# Designing an antibody against a helical face of flavin reductase

How can a binder cover exposed hydrocarbon while satisfying the charges beside it? This site on a Micromonosporaceae flavin reductase poses that problem: its helices present a tryptophan, a phenylalanine and aliphatic side chains among carboxylates and arginines. Burying the first group releases water, whereas burying the second is costly unless polar partners replace that water.

Target sequence: MRREVPAMTGIADRVEHGPARPSWDCSSCGRAWPCDPAREQLAREHGRVDLAIVMWDHLEEAARDMPQAPASELFDRFLRWTD

Starting antibody Fv: VH: QVQLQQSDAELVKPGASVKISCKASGYTFTDYFMHWAKQKPEQGLEWIGYIDPKDGDTKYNEKFKGKATLTADKSSSTAYMQLNSLTSEDSAVYFCKRGALTHWGQGTTLTVSS VL: DIQMTQSPASLSVSVGETVTITCRASENIVKMLAWYQQKQGKSPQLLVYAADKLMDGVPSRFSGSGSGTQYSLKINSLQSEDFGSYYCQHLSSPVKTFGGGTRLEIK

Modelled complex:
């Protein structure tokens, strides 16, 4: 994932919202990744189908890191919002 | 352009080992798991396992533990599957696949013949 | 491990007919299911992900449905290019089991 740039005069550049592993908290804001800013950026970078595929691969990484998380919770967290 | 180029067909004797390669291009190799599947003639697909190229972590279908060993070389963007102690039951087409859903290699045909 | 039971194993049908292929999982897979089409001599191609979402470019005569343990792929008004093999695969646990496949042949 690369960097992104919404320009606002006089405001510091936005920090990229990526997952910290193994917790999968956002490394910038601390909320569960994908946080709202991460979702917005991912949706800008990918078409709907490609986004779902990318997020599916992240779900697999997350399932490895969080083996106690139920599949339904990971589906909701990583995939439901891509529709 | 995502491409997965697999090594050429192999003809080997029972008891031998073989190493099938899958060279990835058109994307960042370490960003996706590499999956492997087996397909025997006129039969279905079997999932073998995956490797995370980032750190070499693997997960295997229990049926293939001890049969298959998955590795990845980040410097060449190439995933490998080694198959050991070959028998005629190992004769199949083997596919690599980027990630859980899409982008399959072209397949590598393995024939184990006495 | 989750077992996938796919039926029928083969089906002989004519162009224009409607076909339903089913997959049953041994436990709830929460719509984490994909359908693939494989034409002879080719690699499989993803048709449907997340049980009911079509890949771009897949004709609308294809539809996926299901939840829990029961899933289906339906092909309305079958076309000559639809003959081949179809596979489901669950993706809800680390081991990603395929169904046994369905060979769809022209009658």
């Amino acid at each position: 994932m690369r960097r992104e740039v919404p320009a606002m005069t006089g405001i510091a550049d936005r920090v990229e919202h990526g997952p910290a592993r193994p917790s999968w908290d956002c490394s910038s804001c601390g909320r569960a990744w994908p946080c709202d800013p991460a979702r917005e950026q991912l949706a800008r970078e990918h078409g709907r189908v490609d986004l779902a595929i990318v997020m599916w691969d992240h779900l697999e990484e997350a399932a490895r890191d969080m083996p106690q998380a139920p599949a339904s919770e990971l589906f909701d967290r990583f995939l439901r919002w891509t529709d | 352009q995502v491409q997965l180029q697999q090594s050429d067909a192999e003809l080997v004797k029972p008891g031998a080992s073989v190493k099938i390669s899958c060279k990835a291009s058109g994307y960042t190799f370490t960003d996706y798991f590499m999956h492997w599947a087996k397909q025997k003639p006129e039969q279905g697909l079997e999932w073998i396992g995956y490797i995370d190229p980032k750190d070499g972590d693997t997960k295997y279908n229990e049926k293939f533990k001890g049969k298959a060993t998955l590795t990845a070389d980040k410097s060449s963007s190439t995933a490998y599957m080694q198959l050991n102690s070959l028998t005629s039951e190992d004769s199949a087409v083997y596919f690599c696949k980027r990630g859980a859903l899409t982008h399959w290699g072209q397949g590598t045909t393995l024939t184990v013949s006495s | 491990d989750i077992q996938m039971t796919q039926s029928p194993a083969s089906l002989s049908v004519s162009v224009g007919e409607t076909v339903t292929i089913t997959c049953r999982a041994s436990e709830n897979i929460v719509k984490m299911l994909a359908w693939y089409q494989q034409k002879q001599g080719k690699s499989p191609q993803l048709l449907v992900y997340a049980a009911d979402k079509l890949m771009d470019g897949v004709p609308s005569r294809f539809s996926g449905s299901g939840s829990g343990t029961q899933y289906s792929l339906k092909i309305n008004s079958l076309q000559s290019e639809d003959f081949g093999s179809y596979y489901c695969q669950h993706l809800s646990s680390p081991v990603k089991t395929f169904g046994g496949g369905t060979r769809l042949e022209i009658k």

Numbering is sequential along each chain and follows no antibody scheme. Antibody residues are labelled heavy or light, and all others belong to the target. Each round mutates the incumbent, the best design so far. Every structure, and every gain or loss described, is a computational estimate and not a measurement.

## 1. Heavy D52M and light Y49S

Heavy D52 packs against target R64 and forms a salt bridge with it. Light Y49, a framework residue, hydrogen-bonds to target R48 and covers V49 and A52. With methionine and serine in their places, predicted binding is reduced. No reliable pose emerges. Losing the charge or losing the ring could each be responsible.

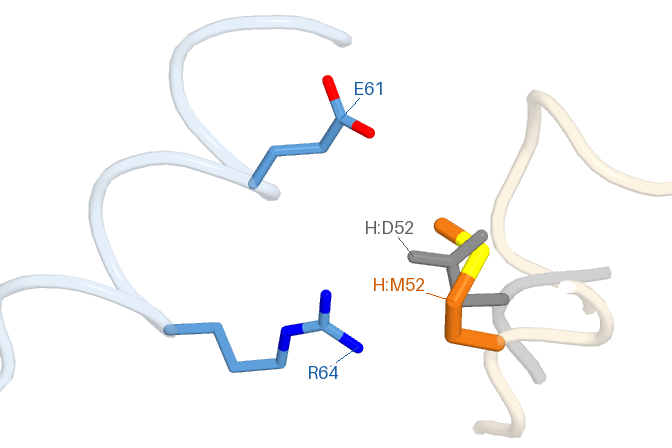
Heavy D52M near target E61 and R64, with the old side chain gray, the new one orange and target residues blue. Throughout, dashed lines are the polar contacts of just the one model drawn; the description keeps to bonds found in a majority of the models.

## 2. Heavy L101T

Heavy L101, in CDR-H3, rests against target I53 and W56. Threonine here is predicted to destabilize the complex greatly. Its contacts are uncertain, but a shorter, partly polar side chain probably covers this hydrophobic patch poorly.

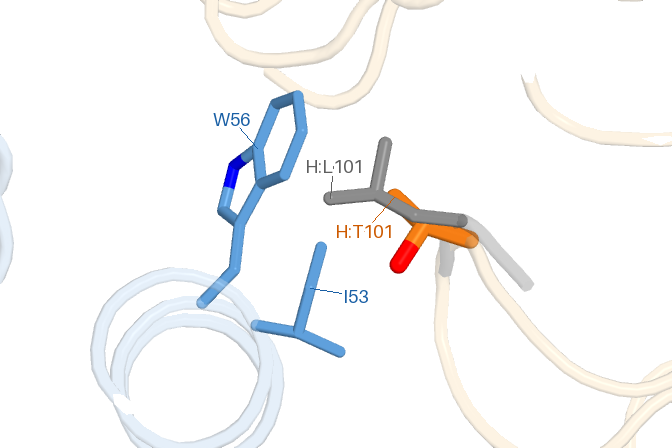
Heavy L101T beside target I53 and W56.

## 3. Heavy D55E

This mutation adds a methylene to heavy D55, a CDR-H2 residue salt-bridged to target R64. Predicted binding is weaker, and the antibody cannot be placed with confidence. Because the charge is preserved, the result suggests that the carboxylate's reach or flexibility matters.

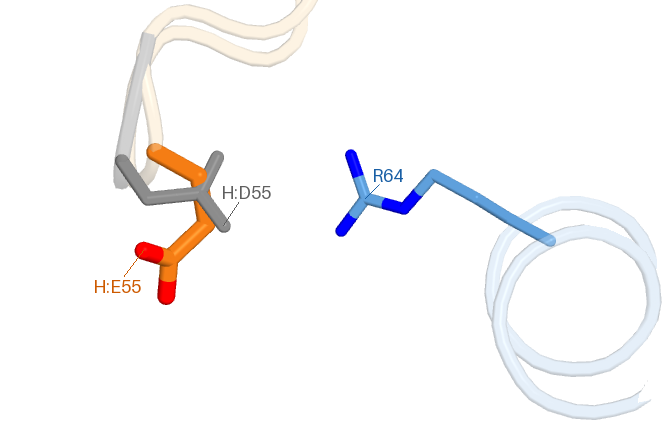
Heavy D55E beside target R64.

## 4. Heavy F33R

Arginine replaces heavy F33, whose ring extends from CDR-H1 across target E60 and E61. The change is expected to reduce affinity. There is no dependable geometry to inspect, but a flat ring against the glutamates' carbon chains may be worth more than a flexible opposite charge.

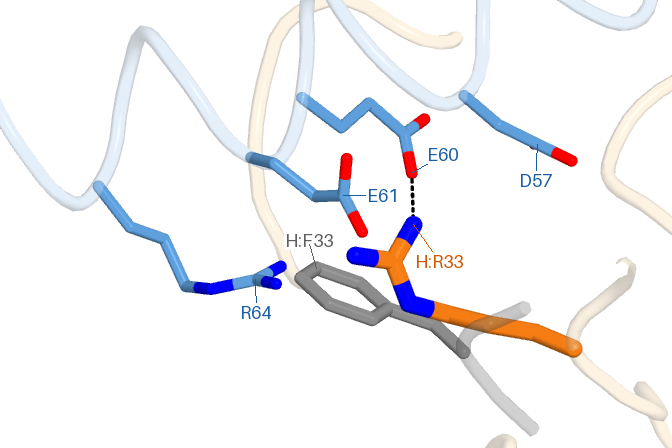
Heavy F33R with target D57, E60, E61 and R64.

## 5. Light V30L

Light V30 in CDR-L1 sits against target A71 and S72. With leucine, predicted binding is much weaker. The pose is unresolved. Small target residues let a binder approach their backbone closely, so there may be no room for a longer side chain.

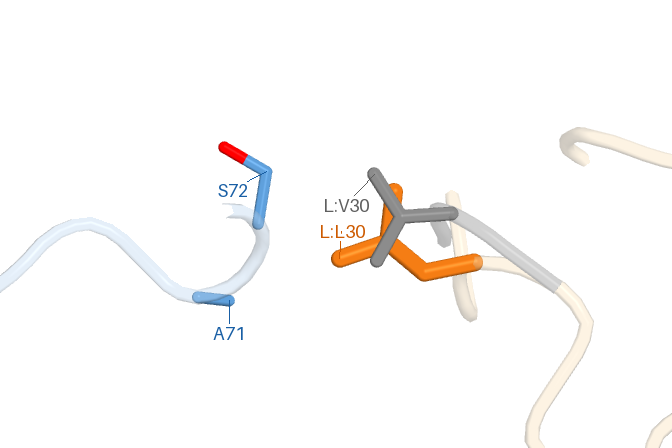
Light V30L beside target A71 and S72.

## 6. Light S92G

Glycine removes the side chain of light S92, which only grazes target A71. This is predicted to be damaging, and no trustworthy pose results. So slight a contact does not explain the loss, though glycine might loosen CDR-L3.

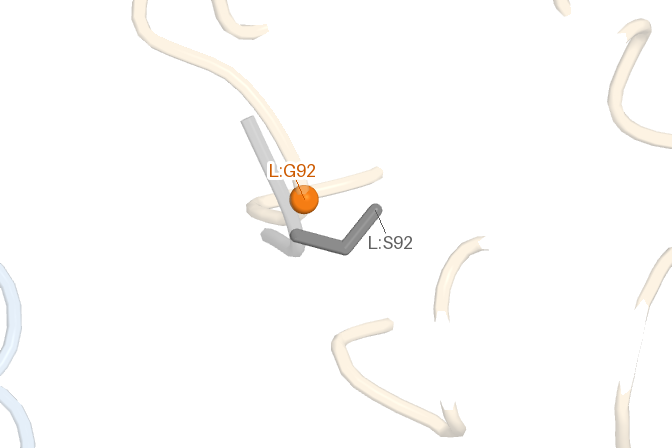
Light S92G, with no target residue near enough to draw.

## 7. Light K53R

The starting design is still the incumbent, and its light K53, in CDR-L2, lies against target D83 in a salt bridge. Arginine improves predicted binding and is carried forward. It keeps those contacts and adds hydrogen bonds to target T82 and the backbone of L79. The broad guanidinium group probably helps by reaching several acceptors at once.

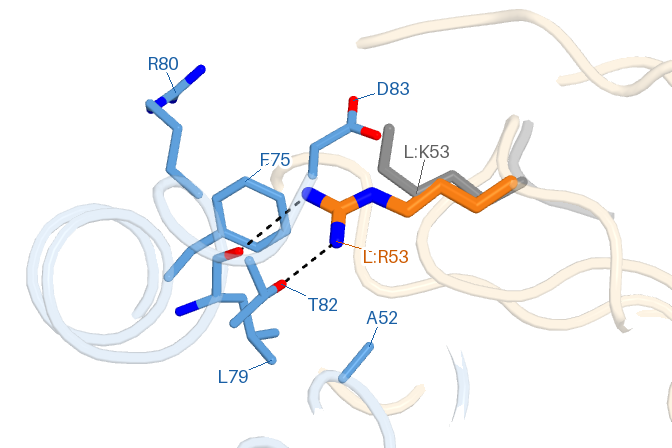
Light K53R with target residues including L79, T82 and D83.

## 8. Light D56N

Light D56, also in CDR-L2, touches target V49. Converting its acid to an amide is expected to enhance affinity, and the mutation joins the incumbent. Asparagine touches the same valine, so the contacts alone offer no explanation. A neutral group is plausibly cheaper to strip of water beside hydrocarbon.

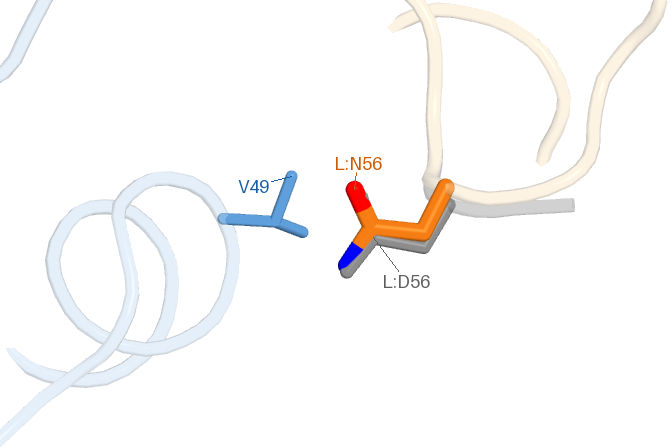
Light D56N beside target V49.

## 9. Light R53F

Phenylalanine replaces light R53, which engages target L79, T82 and D83. Predicted binding is sharply reduced. The variant has no convincing pose, but a phenyl ring can supply neither hydrogen bonds nor charge, which likely accounts for the loss.

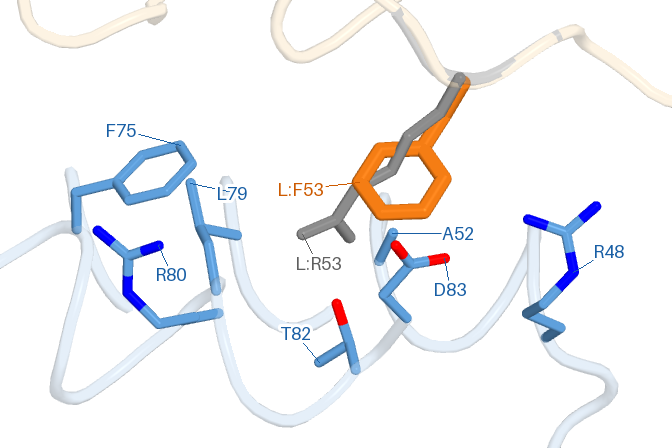
Light R53F laid onto the earlier design's pose, near target L79, T82 and D83.

## 10. Heavy D52S

Heavy D52, salt-bridged to target R64, now changes alone. Serine is predicted to destabilize the complex. It scarcely reaches the arginine, and although heavy F33 gains contact with R64, that apparently does not repay the lost ion pair.

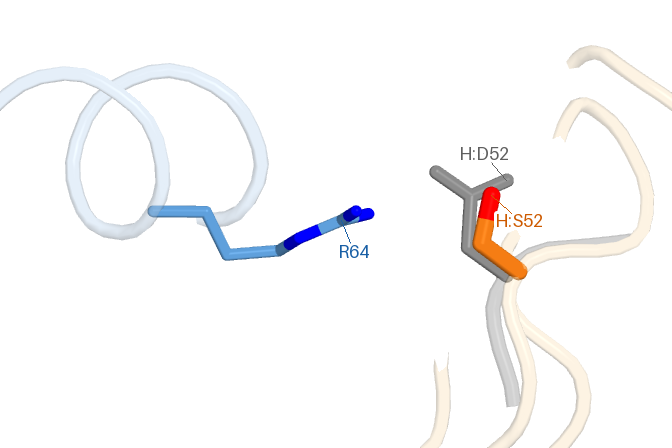
Heavy D52S beside target R64.

## 11. Light K31N and light K96R

Light K31 in CDR-L1 leans on target F75, while light K96 in CDR-L3 forms a salt bridge with E60. Together, the mutations are predicted to be advantageous, and both are kept.

Light R96 retains the bridge and also packs against E60, while light N31 only brushes target W56 and F75. Heavy H35 recovers its starting hydrogen bond to E60, and heavy A100 its packing there, although light R53 loses its bond to the L79 backbone. Better enclosure of E60 is a plausible cause, but neither mutation is tested alone.

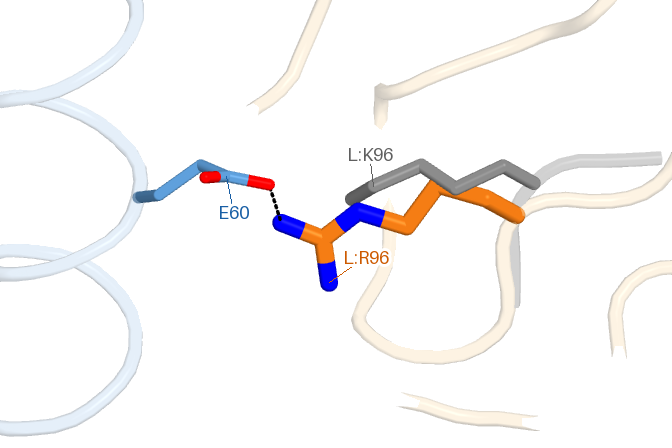
Light K96R beside target E60.

## 12. Heavy D55N

Asparagine preserves the size of heavy D55 while removing the charge that pairs with target R64. Predicted binding is reduced. The amide makes no lasting target contact. Taken with round 3, this suggests that the position needs both the charge and the short reach of aspartate.

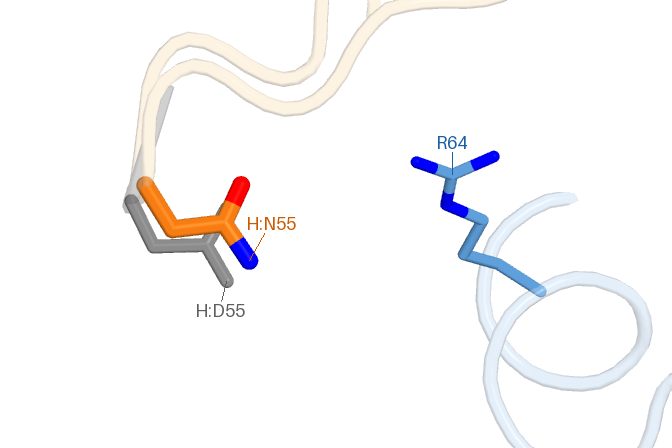
Heavy D55N beside target R64.

## 13. Heavy L101S and light R53E

Heavy L101 covers target I53 and W56, and light R53 bonds to T82 and pairs with D83. Replacing both is predicted to be severely damaging, with no settled pose. Serine likely uncovers the hydrophobic patch, and glutamate may repel D83. Both readings fit earlier rounds, though their shares cannot be separated.

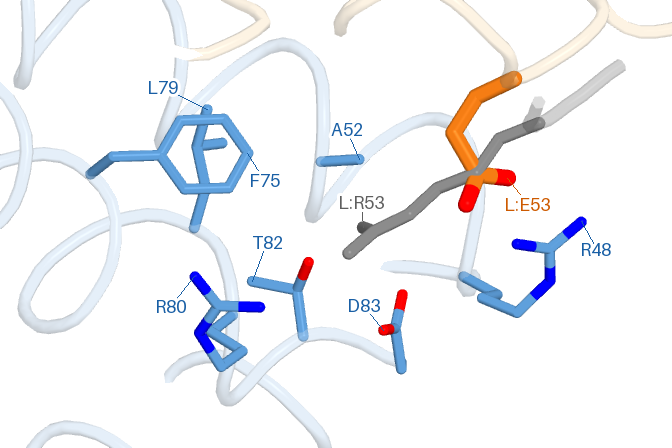
Light R53E with target residues including L79, T82 and D83.

## 14. Light N56D

This mutation returns light N56, which touches target V49, to aspartate. The reversal is expected to reduce affinity. Contact with the valine persists, supporting the inference from round 8 that negative charge is unwelcome here.

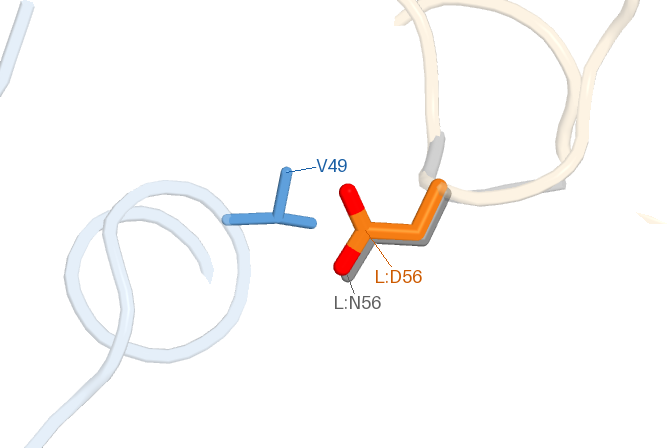
Light N56D beside target V49.

## 15. Heavy H35N and light N31I

Heavy H35 in CDR-H1 hydrogen-bonds to target E60, and light N31 skims W56 and F75. Predicted binding is far weaker for the double mutant. Light I31 settles against F75, but heavy N35 finds no steady partner. Also lost are a salt bridge from heavy K54 to E61 and the packing of heavy A100 on E60 and light V30 on A71. Disruption around E60 may be the cause, although the isoleucine could contribute.

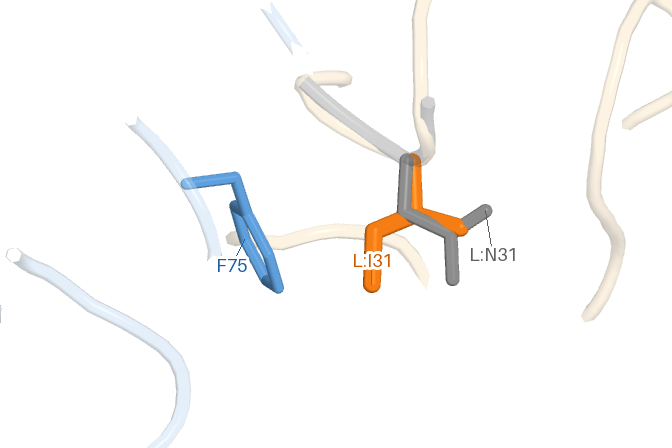
Light N31I beside target F75.

## 16. Heavy F33N and light Y49I

Heavy F33 spans target E60, E61 and R64, while light Y49 covers V49 and A52. Exchanging both rings is predicted to destabilize the complex substantially.

Heavy N33 hydrogen-bonds to E60, and heavy Y50 gains contact there, but light I49 makes only glancing contact with target V49, A52 and I53. Heavy K54 loses its bridge to E61, and heavy A100 its packing on W56 and E60. One new hydrogen bond seems a poor trade for two broad surfaces.

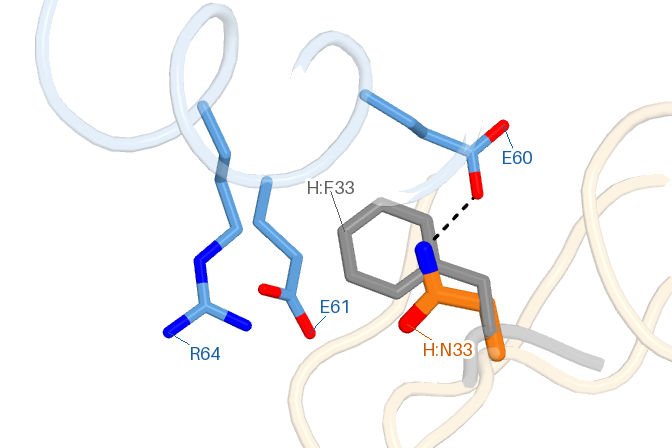
Heavy F33N with target E60, E61 and R64.

## 17. Heavy D57W and light L91H

Heavy D57 in CDR-H2 lies against target R64 in a salt bridge, and light L91 in CDR-L3 touches target W56. The two mutations together are predicted to stabilize the complex, and both enter the incumbent.

Heavy W57 gives up the bridge but still packs against R64, possibly making a cation–π interaction. Light H91 keeps contact with W56 and adds a hydrogen bond to it. Light Y49 also reaches W56, while light A50 loses contact with F75. Either mutation, or both, could supply the gain.

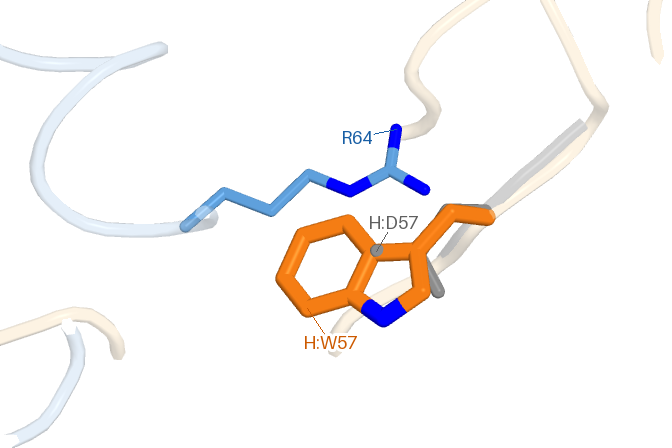
Heavy D57W beside target R64.

## What this target wants from a binder

The best design comes from round 17 and carries heavy D57W with light K31N, K53R, D56N, L91H and K96R. Its predicted binding is much stronger than that of the starting antibody, and its interface is modelled with confidence.

Final design: VH: QVQLQQSDAELVKPGASVKISCKASGYTFTDYFMHWAKQKPEQGLEWIGYIDPKDGWTKYNEKFKGKATLTADKSSSTAYMQLNSLTSEDSAVYFCKRGALTHWGQGTTLTVSS VL: DIQMTQSPASLSVSVGETVTITCRASENIVNMLAWYQQKQGKSPQLLVYAADRLMNGVPSRFSGSGSGTQYSLKINSLQSEDFGSYYCQHHSSPVRTFGGGTRLEIK

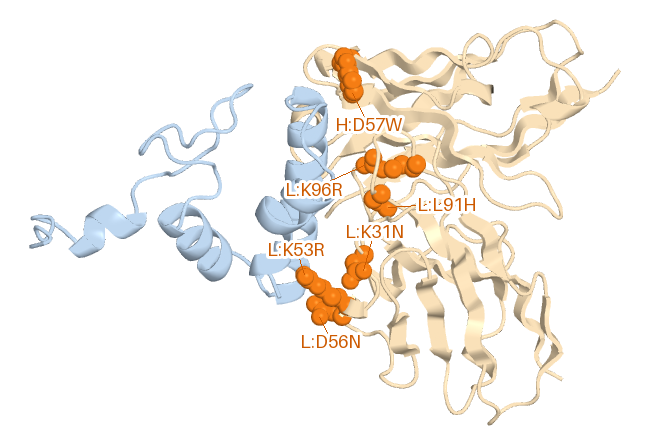
The whole final complex, with the target pale blue, the antibody pale orange and side chains that differ from the start as orange spheres.

The predictions favor a close hydrophobic cover over target W56 and its neighbors. Leucine at heavy 101 covers I53 and W56, light M32 spans W56, L59 and F75, and light Y49 links V49, A52 and W56. Histidine at light 91 fits within this cover by offering a hydrogen bond. Nearby, compact valine suits light 30 against A71 and S72, and neutral asparagine suits light 56 against V49.

The target's charges call for well-placed partners. For E60, the favored arrangement combines heavy H35, light R96 and the ring of heavy F33. For R64, it is aspartates at heavy 52 and 55, with room for tryptophan at heavy 57. Arginine at light 53 best serves T82 and D83, keeping a hydrogen bond and packing in the final model, though not its salt bridge. The preferences at heavy 35 and 57 and light 31, 49, 91 and 96 are less certain because they rest on paired mutations.

The predictions argue against small polar residues at heavy 101, leucine at light 30, glycine at light 92, and acids at light 53 or 56. They also disfavor phenylalanine at light 53, giving up the rings at heavy 33 and light 49, neutralizing the aspartate at heavy 52 or 55, and lengthening the one at heavy 55.